Substitutions in a minibinder against a Mei2-like RNA recognition motif protein

The target was the Mei2-like C-terminal RNA recognition motif domain-containing protein from Rhodocollybia butyracea, or possibly one domain of it.

Target sequence: MLRNIPFHLKMENIKALIWEACPERIDFIYLPLHNQHLGRNAGYAIVNFITTNDLAQFYAIKNGHAWSGTAVADKVVEIVYAHCQGKTGLVHKFFVNPKHSIRHLPEEYRPCIFHSEGPLAGKPETIDEAVLKIVPGPDRPVSK

Starting binder sequence: SKSLKDMSNDELLRRLVRLEPKMATDDKAAKLFQEALRAYFIKQRASGEGGGSSAEDQRILNAAMAAFLRVLEARQRRQQQ

All structures and effects on binding were computed by a prediction model, and none was measured.

Introduced together into the starting binder, R38S, E73D and Q76I were a large setback for predicted binding. R38, on the binder's second helix, had lain against the target's A60, I61 and H65, hydrogen bonding to H65 and the I61 backbone. E73 and Q76, on its third helix, had both touched the target's Y81. The variant could not be placed reliably, and no single substitution could be blamed. The starting binder remained the parent.

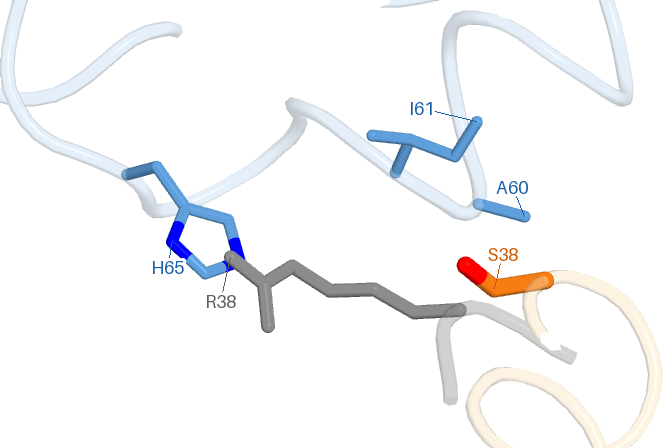
R38S is shown with target residues A60, I61 and H65, with the old side chain in gray, the new one in orange and the target's residues in blue. Here and below, any dashes link polar atoms that lie close in one sampled model; the text goes by what most predictions agree on, which may be fewer bonds.

Next to the parent, the L37V variant was predicted to bind worse. Valine still touched the target's A60, as leucine had from the second helix, but the binder's R38, M65 and Q76 lost contacts with target A60, N53 and V80, respectively, while M65 picked up Q57. Valine is shorter and less comfortable in a helix, so it may have shifted how the binder sat. L37 was kept.

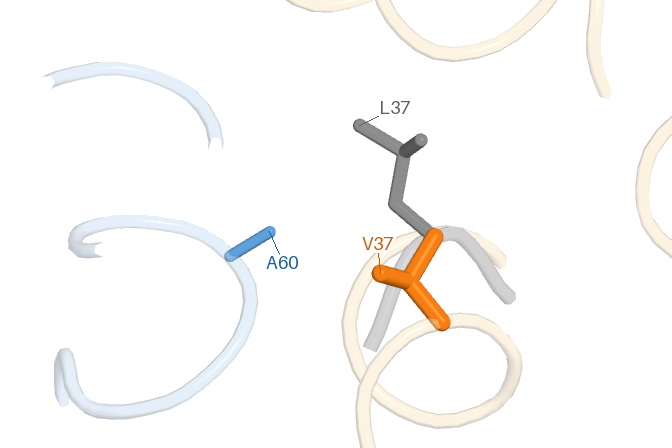
L37V is shown beside the target's A60.

Between the parent and the R38F variant, the better predicted binder was the parent, by a wide margin. This substitution alone left the model unsure where the binder belonged. Arginine offers a flexible stalk and a hydrogen-bonding tip, and a rigid phenyl ring presumably could not replace that combination at the target's I61 and H65.

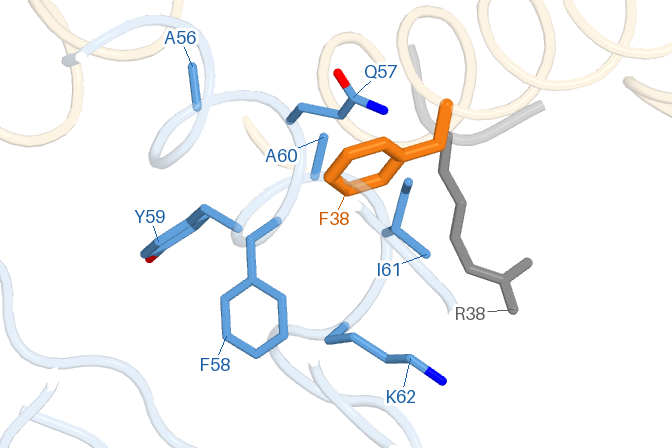
R38F, laid onto the earlier design's pose, is shown with target residues A56 through K62.

Swapped into the parent, R45E left predicted binding about the same. Arginine, on the second helix, had hydrogen bonded to the backbone of the target's E20 and A21, whereas glutamate made no lasting contact. Those bonds apparently contributed little overall, or came with an offsetting cost. The parent stayed in place.

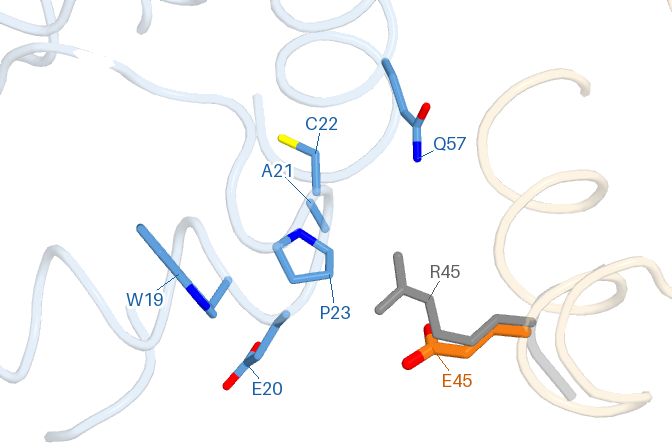
R45E is shown with target residues W19 through P23 and Q57.

Given F68L, the model expected improved binding. Phenylalanine, on the third helix, had rested against the target's Y59 and A60, and leucine kept only Y59. The contacts did not explain the gain, although a smaller, more adaptable hydrophobic side chain may have fitted more easily against this target helix. This design became the parent.

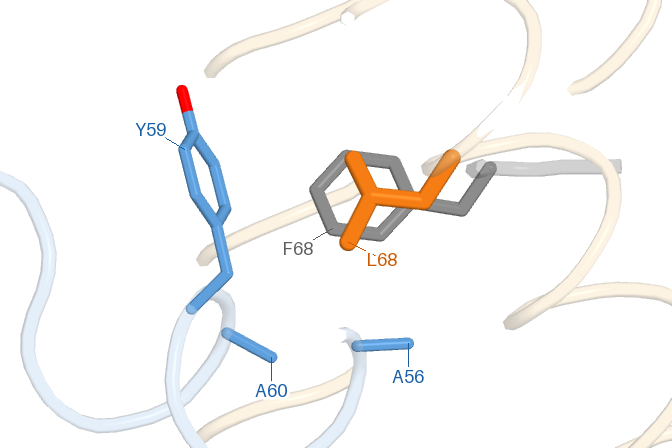
F68L is shown with target residues A56, Y59 and A60.

In the new parent, L69K was a setback for predicted binding. Leucine had reached from the third helix into a largely nonpolar patch formed by the target's T52, L55, A56 and Y81. Lysine hydrogen bonded to T52 and N53 but gave up L55 and Y81. The new polar bonds probably did not repay the lost hydrophobic contact, and L69 stayed.

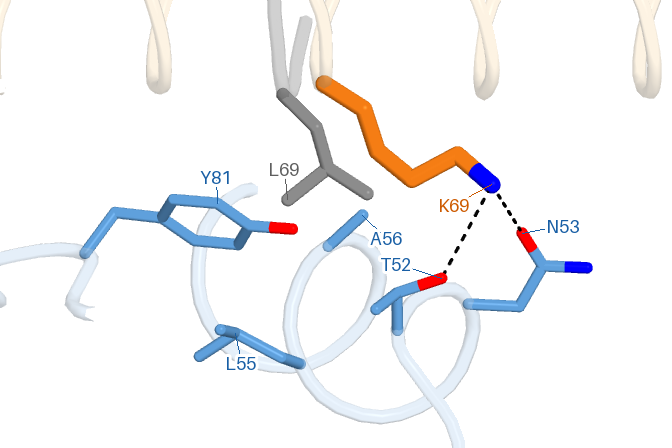
L69K is shown with target residues T52, N53, L55, A56 and Y81.

Compared with the parent, the R45Q variant was predicted to bind better. In this parent, arginine had touched the target's P23 and bonded to the E20 and A21 backbone, while glutamine bonded only to A21. Perhaps a neutral amide reached the backbone at less cost than a long, charged arginine, something glutamate had not managed. R45Q was carried forward.

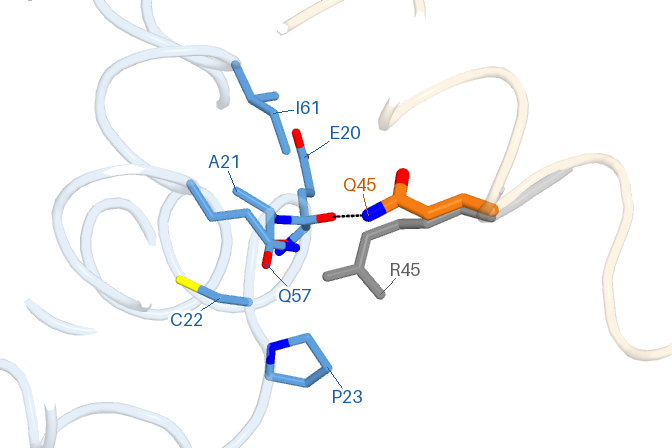
R45Q is shown with target residues E20 through P23, Q57 and I61.

Of the parent and a variant carrying Q45R, N62T and L68F, the parent was by far the better predicted binder. R45 bonded to the target's E20 backbone in place of A21, and F68 regained the target's A60. Binder position 62 made no stable contact either way. Undoing both earlier gains plausibly accounted for the drop, though an effect of N62T could not be excluded.

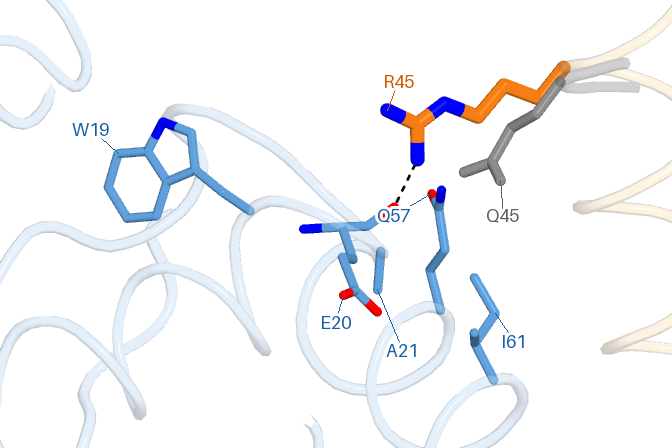
Q45R is shown with target residues W19, E20, A21, Q57 and I61.

Placed in the parent, R38H severely impaired predicted binding, and the model found no dependable arrangement for the complex. Histidine can form hydrogen bonds, but it is much shorter than arginine. Taken with R38F, this suggested that the position needed reach as well as polarity to engage both the I61 backbone and H65 of the target.

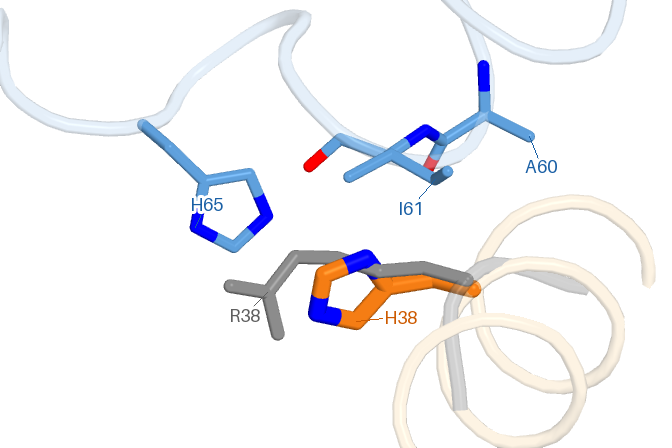
R38H is shown with target residues A60, I61 and H65.

With Q34Y, R38F and E73Y, the model expected greatly diminished binding. Q34, on the second helix, had touched the target's Y59 and A60 and bonded to the backbone of A60 and N63, but the variant's position was too uncertain to assign contacts. R38F had done the same alone, so this design said little about either tyrosine.

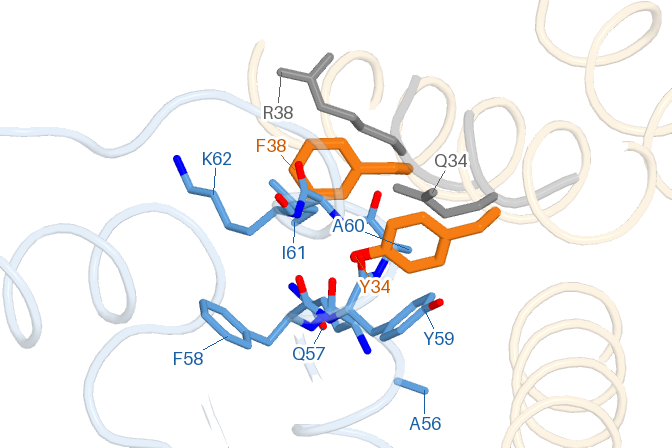
R38F and Q34Y, laid onto the earlier design's pose, are shown with target residues A56 through K62.

Introduced into the parent, L72A was a roughly neutral change for predicted binding. Alanine still touched the target's Y59 from the third helix. Nearby, the binder's L68 gained target A60 and its Q76 gained V80 and the Y81 backbone, while its Q34 lost Y59. Leucine's bulk seemed dispensable here, but the substitution was not adopted.

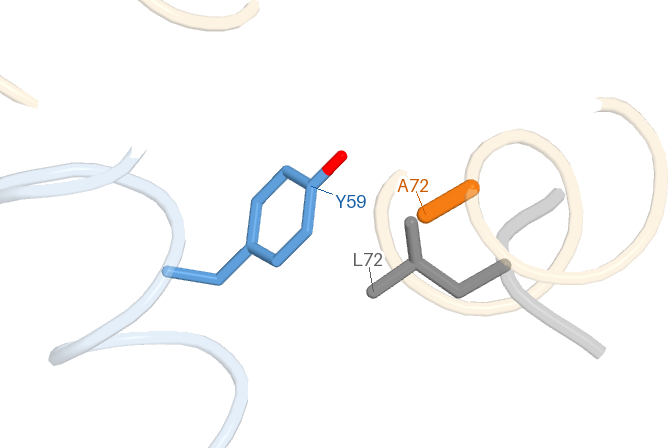
L72A is shown beside the target's Y59.

Next to the parent, the M65S variant was expected to bind worse. Methionine, on the third helix, had lain across the target's N53 and A56, which serine only grazed. The binder's L68 and Q76 gained contacts, but these apparently did not make up for leaving that surface uncovered. M65 was retained.

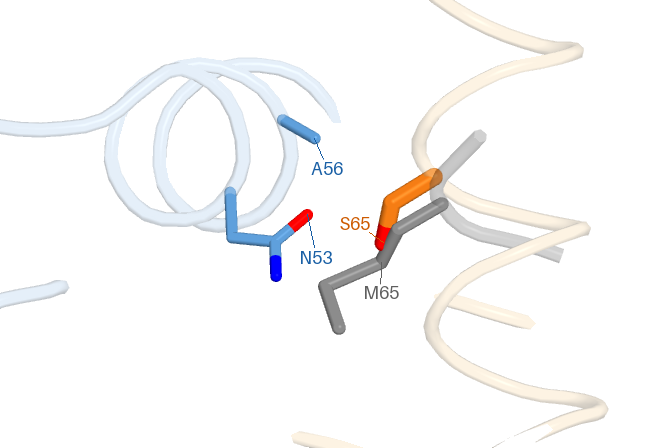
M65S is shown with target residues N53 and A56.

Between the parent and the L68A variant, the model strongly favored the parent as a binder. Alanine still touched the target's Y59, and the binder's E73 and Q76 even gained hydrogen bonds, so the contacts alone did not explain the fall. A methyl group probably left empty space that leucine had filled. With phenylalanine also trailing leucine, the site appeared to prefer an intermediate size.

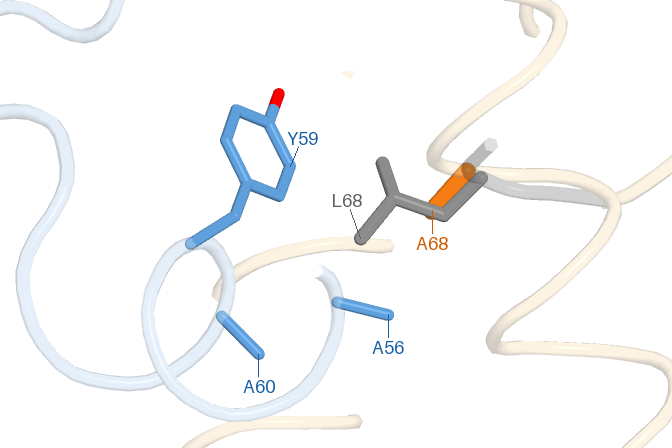
L68A is shown with target residues A56, Y59 and A60.

Swapped in together, K31R, L72T and E73L boosted predicted binding. On the second helix, lysine had hardly reached the target's N63 and G64 loop, whereas arginine bonded to the N63 backbone. T72 kept the target's Y59 and added both contact and a hydrogen bond with Y81, while L73 met Y81 with a nonpolar side chain in place of an acid. The binder's Q76 also regained V80 and the Y81 backbone. Any of the substitutions could have helped, and all three passed into the new parent.

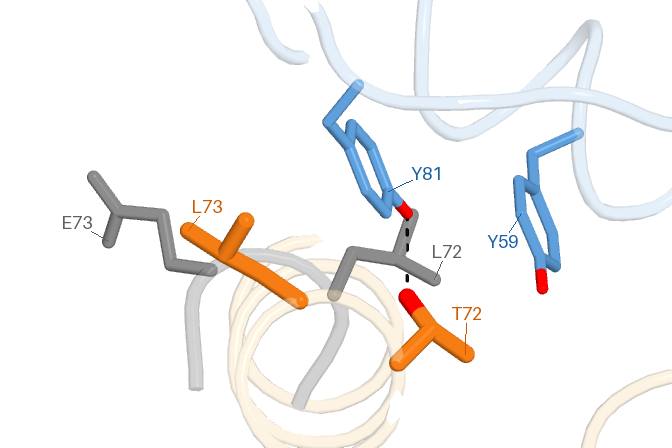
L72T and E73L are shown with target residues Y59 and Y81.

Given Q76S, the model expected diminished binding. Serine kept glutamine's contact with the target's Y81 and its bond to that backbone, but no longer reached V80 in the adjoining strand. A new bond from the binder's Q80 to the Y81 backbone did not rescue the design. Glutamine's length probably mattered, and Q76 stayed.

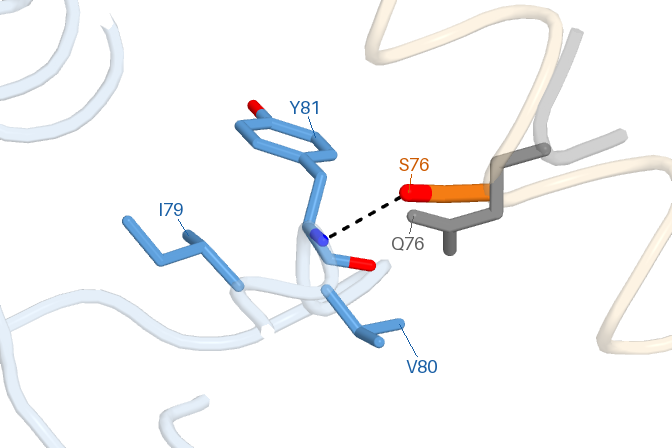
Q76S is shown with target residues I79, V80 and Y81.

Introduced as a set, R31Q, E35G and L68I were a major setback for predicted binding. In the parent, R31 and E35 had bonded to the target's N63 and H65, and L68 had touched Y59 and A60. The variant had no trustworthy placement. Glycine can loosen a helix and isoleucine branches closer to the backbone than leucine, but these possible causes could not be separated.

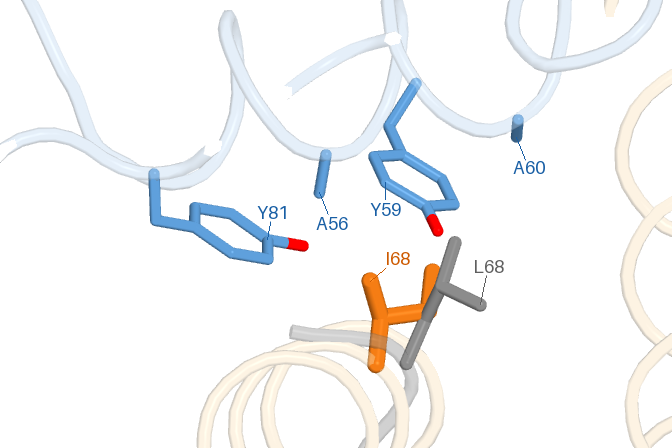
L68I, laid onto the earlier design's pose, is shown with target residues A56, Y59, A60 and Y81.

Beside the parent, the variant with E35D, F41Y and L69Y was predicted to bind worse. The shorter D35 lost the bond to the target's H65, as did the binder's unchanged R38. On the second helix, F41 had covered target Q57, A60 and I61, but tyrosine kept only I61. Y69 retained all of leucine's partners. The losses pointed toward the second helix, without isolating a cause, and the parent was kept.

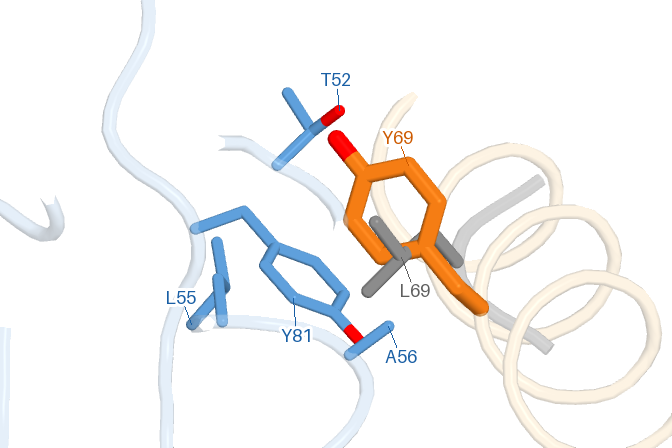
L69Y is shown with target residues T52, L55, A56 and Y81.

Of the parent and the M65N variant, the better predicted binder was the parent. Asparagine still touched the target's N53 and A56 and added a hydrogen bond to N53. Since serine had also fallen short, the site seemed to value methionine's long nonpolar side chain over a shorter polar one.

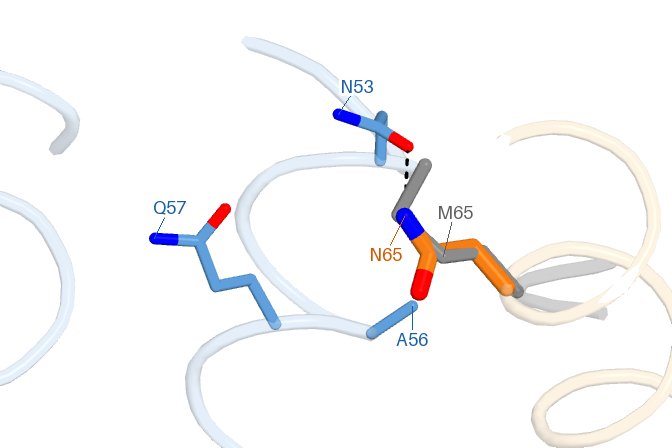
M65N is shown with target residues N53, A56 and Q57.

The best design overall carried K31R, R45Q, F68L, L72T and E73L. It was predicted to bind far better than the starting binder, with a confidently modelled interface.

Final binder sequence: SKSLKDMSNDELLRRLVRLEPKMATDDKAARLFQEALRAYFIKQQASGEGGGSSAEDQRILNAAMAALLRVTLARQRRQQQ

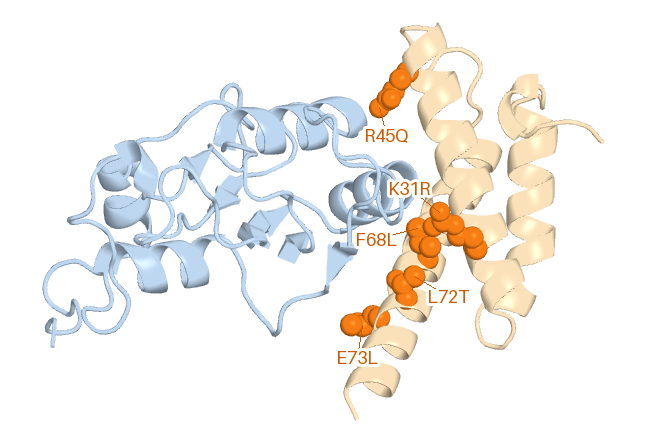
The whole final complex is shown with the target in pale blue, the binder in pale orange and the side chains that differ from the start as orange spheres.

Taken together, the predictions favored a binder that covered the target's T52 to I61 helix with hydrophobic side chains and hydrogen bonded to the neighboring loops. On the binder's second helix, arginine at 38 was the clearest requirement, spanning target A60, I61 and H65. Leucine was preferred to valine at 37, and neutral glutamine did best at 45, facing the target's E20 and A21 backbone. Q34, E35 and F41 also carried contacts, though none was varied alone.

On the third helix, the predictions favored methionine at 65 over target N53 and A56, a medium-sized leucine at 68 against Y59, leucine at 69 in the patch around L55, and glutamine at 76 reaching V80 and Y81. Position 72 tolerated a small side chain, and T72, L73 and R31 were favored as a group. The changes to avoid were replacing R38, shortening 37 or 76, putting alanine or phenylalanine at 68, and trading hydrophobic coverage at 65 or 69 for polar groups, even ones that made new hydrogen bonds.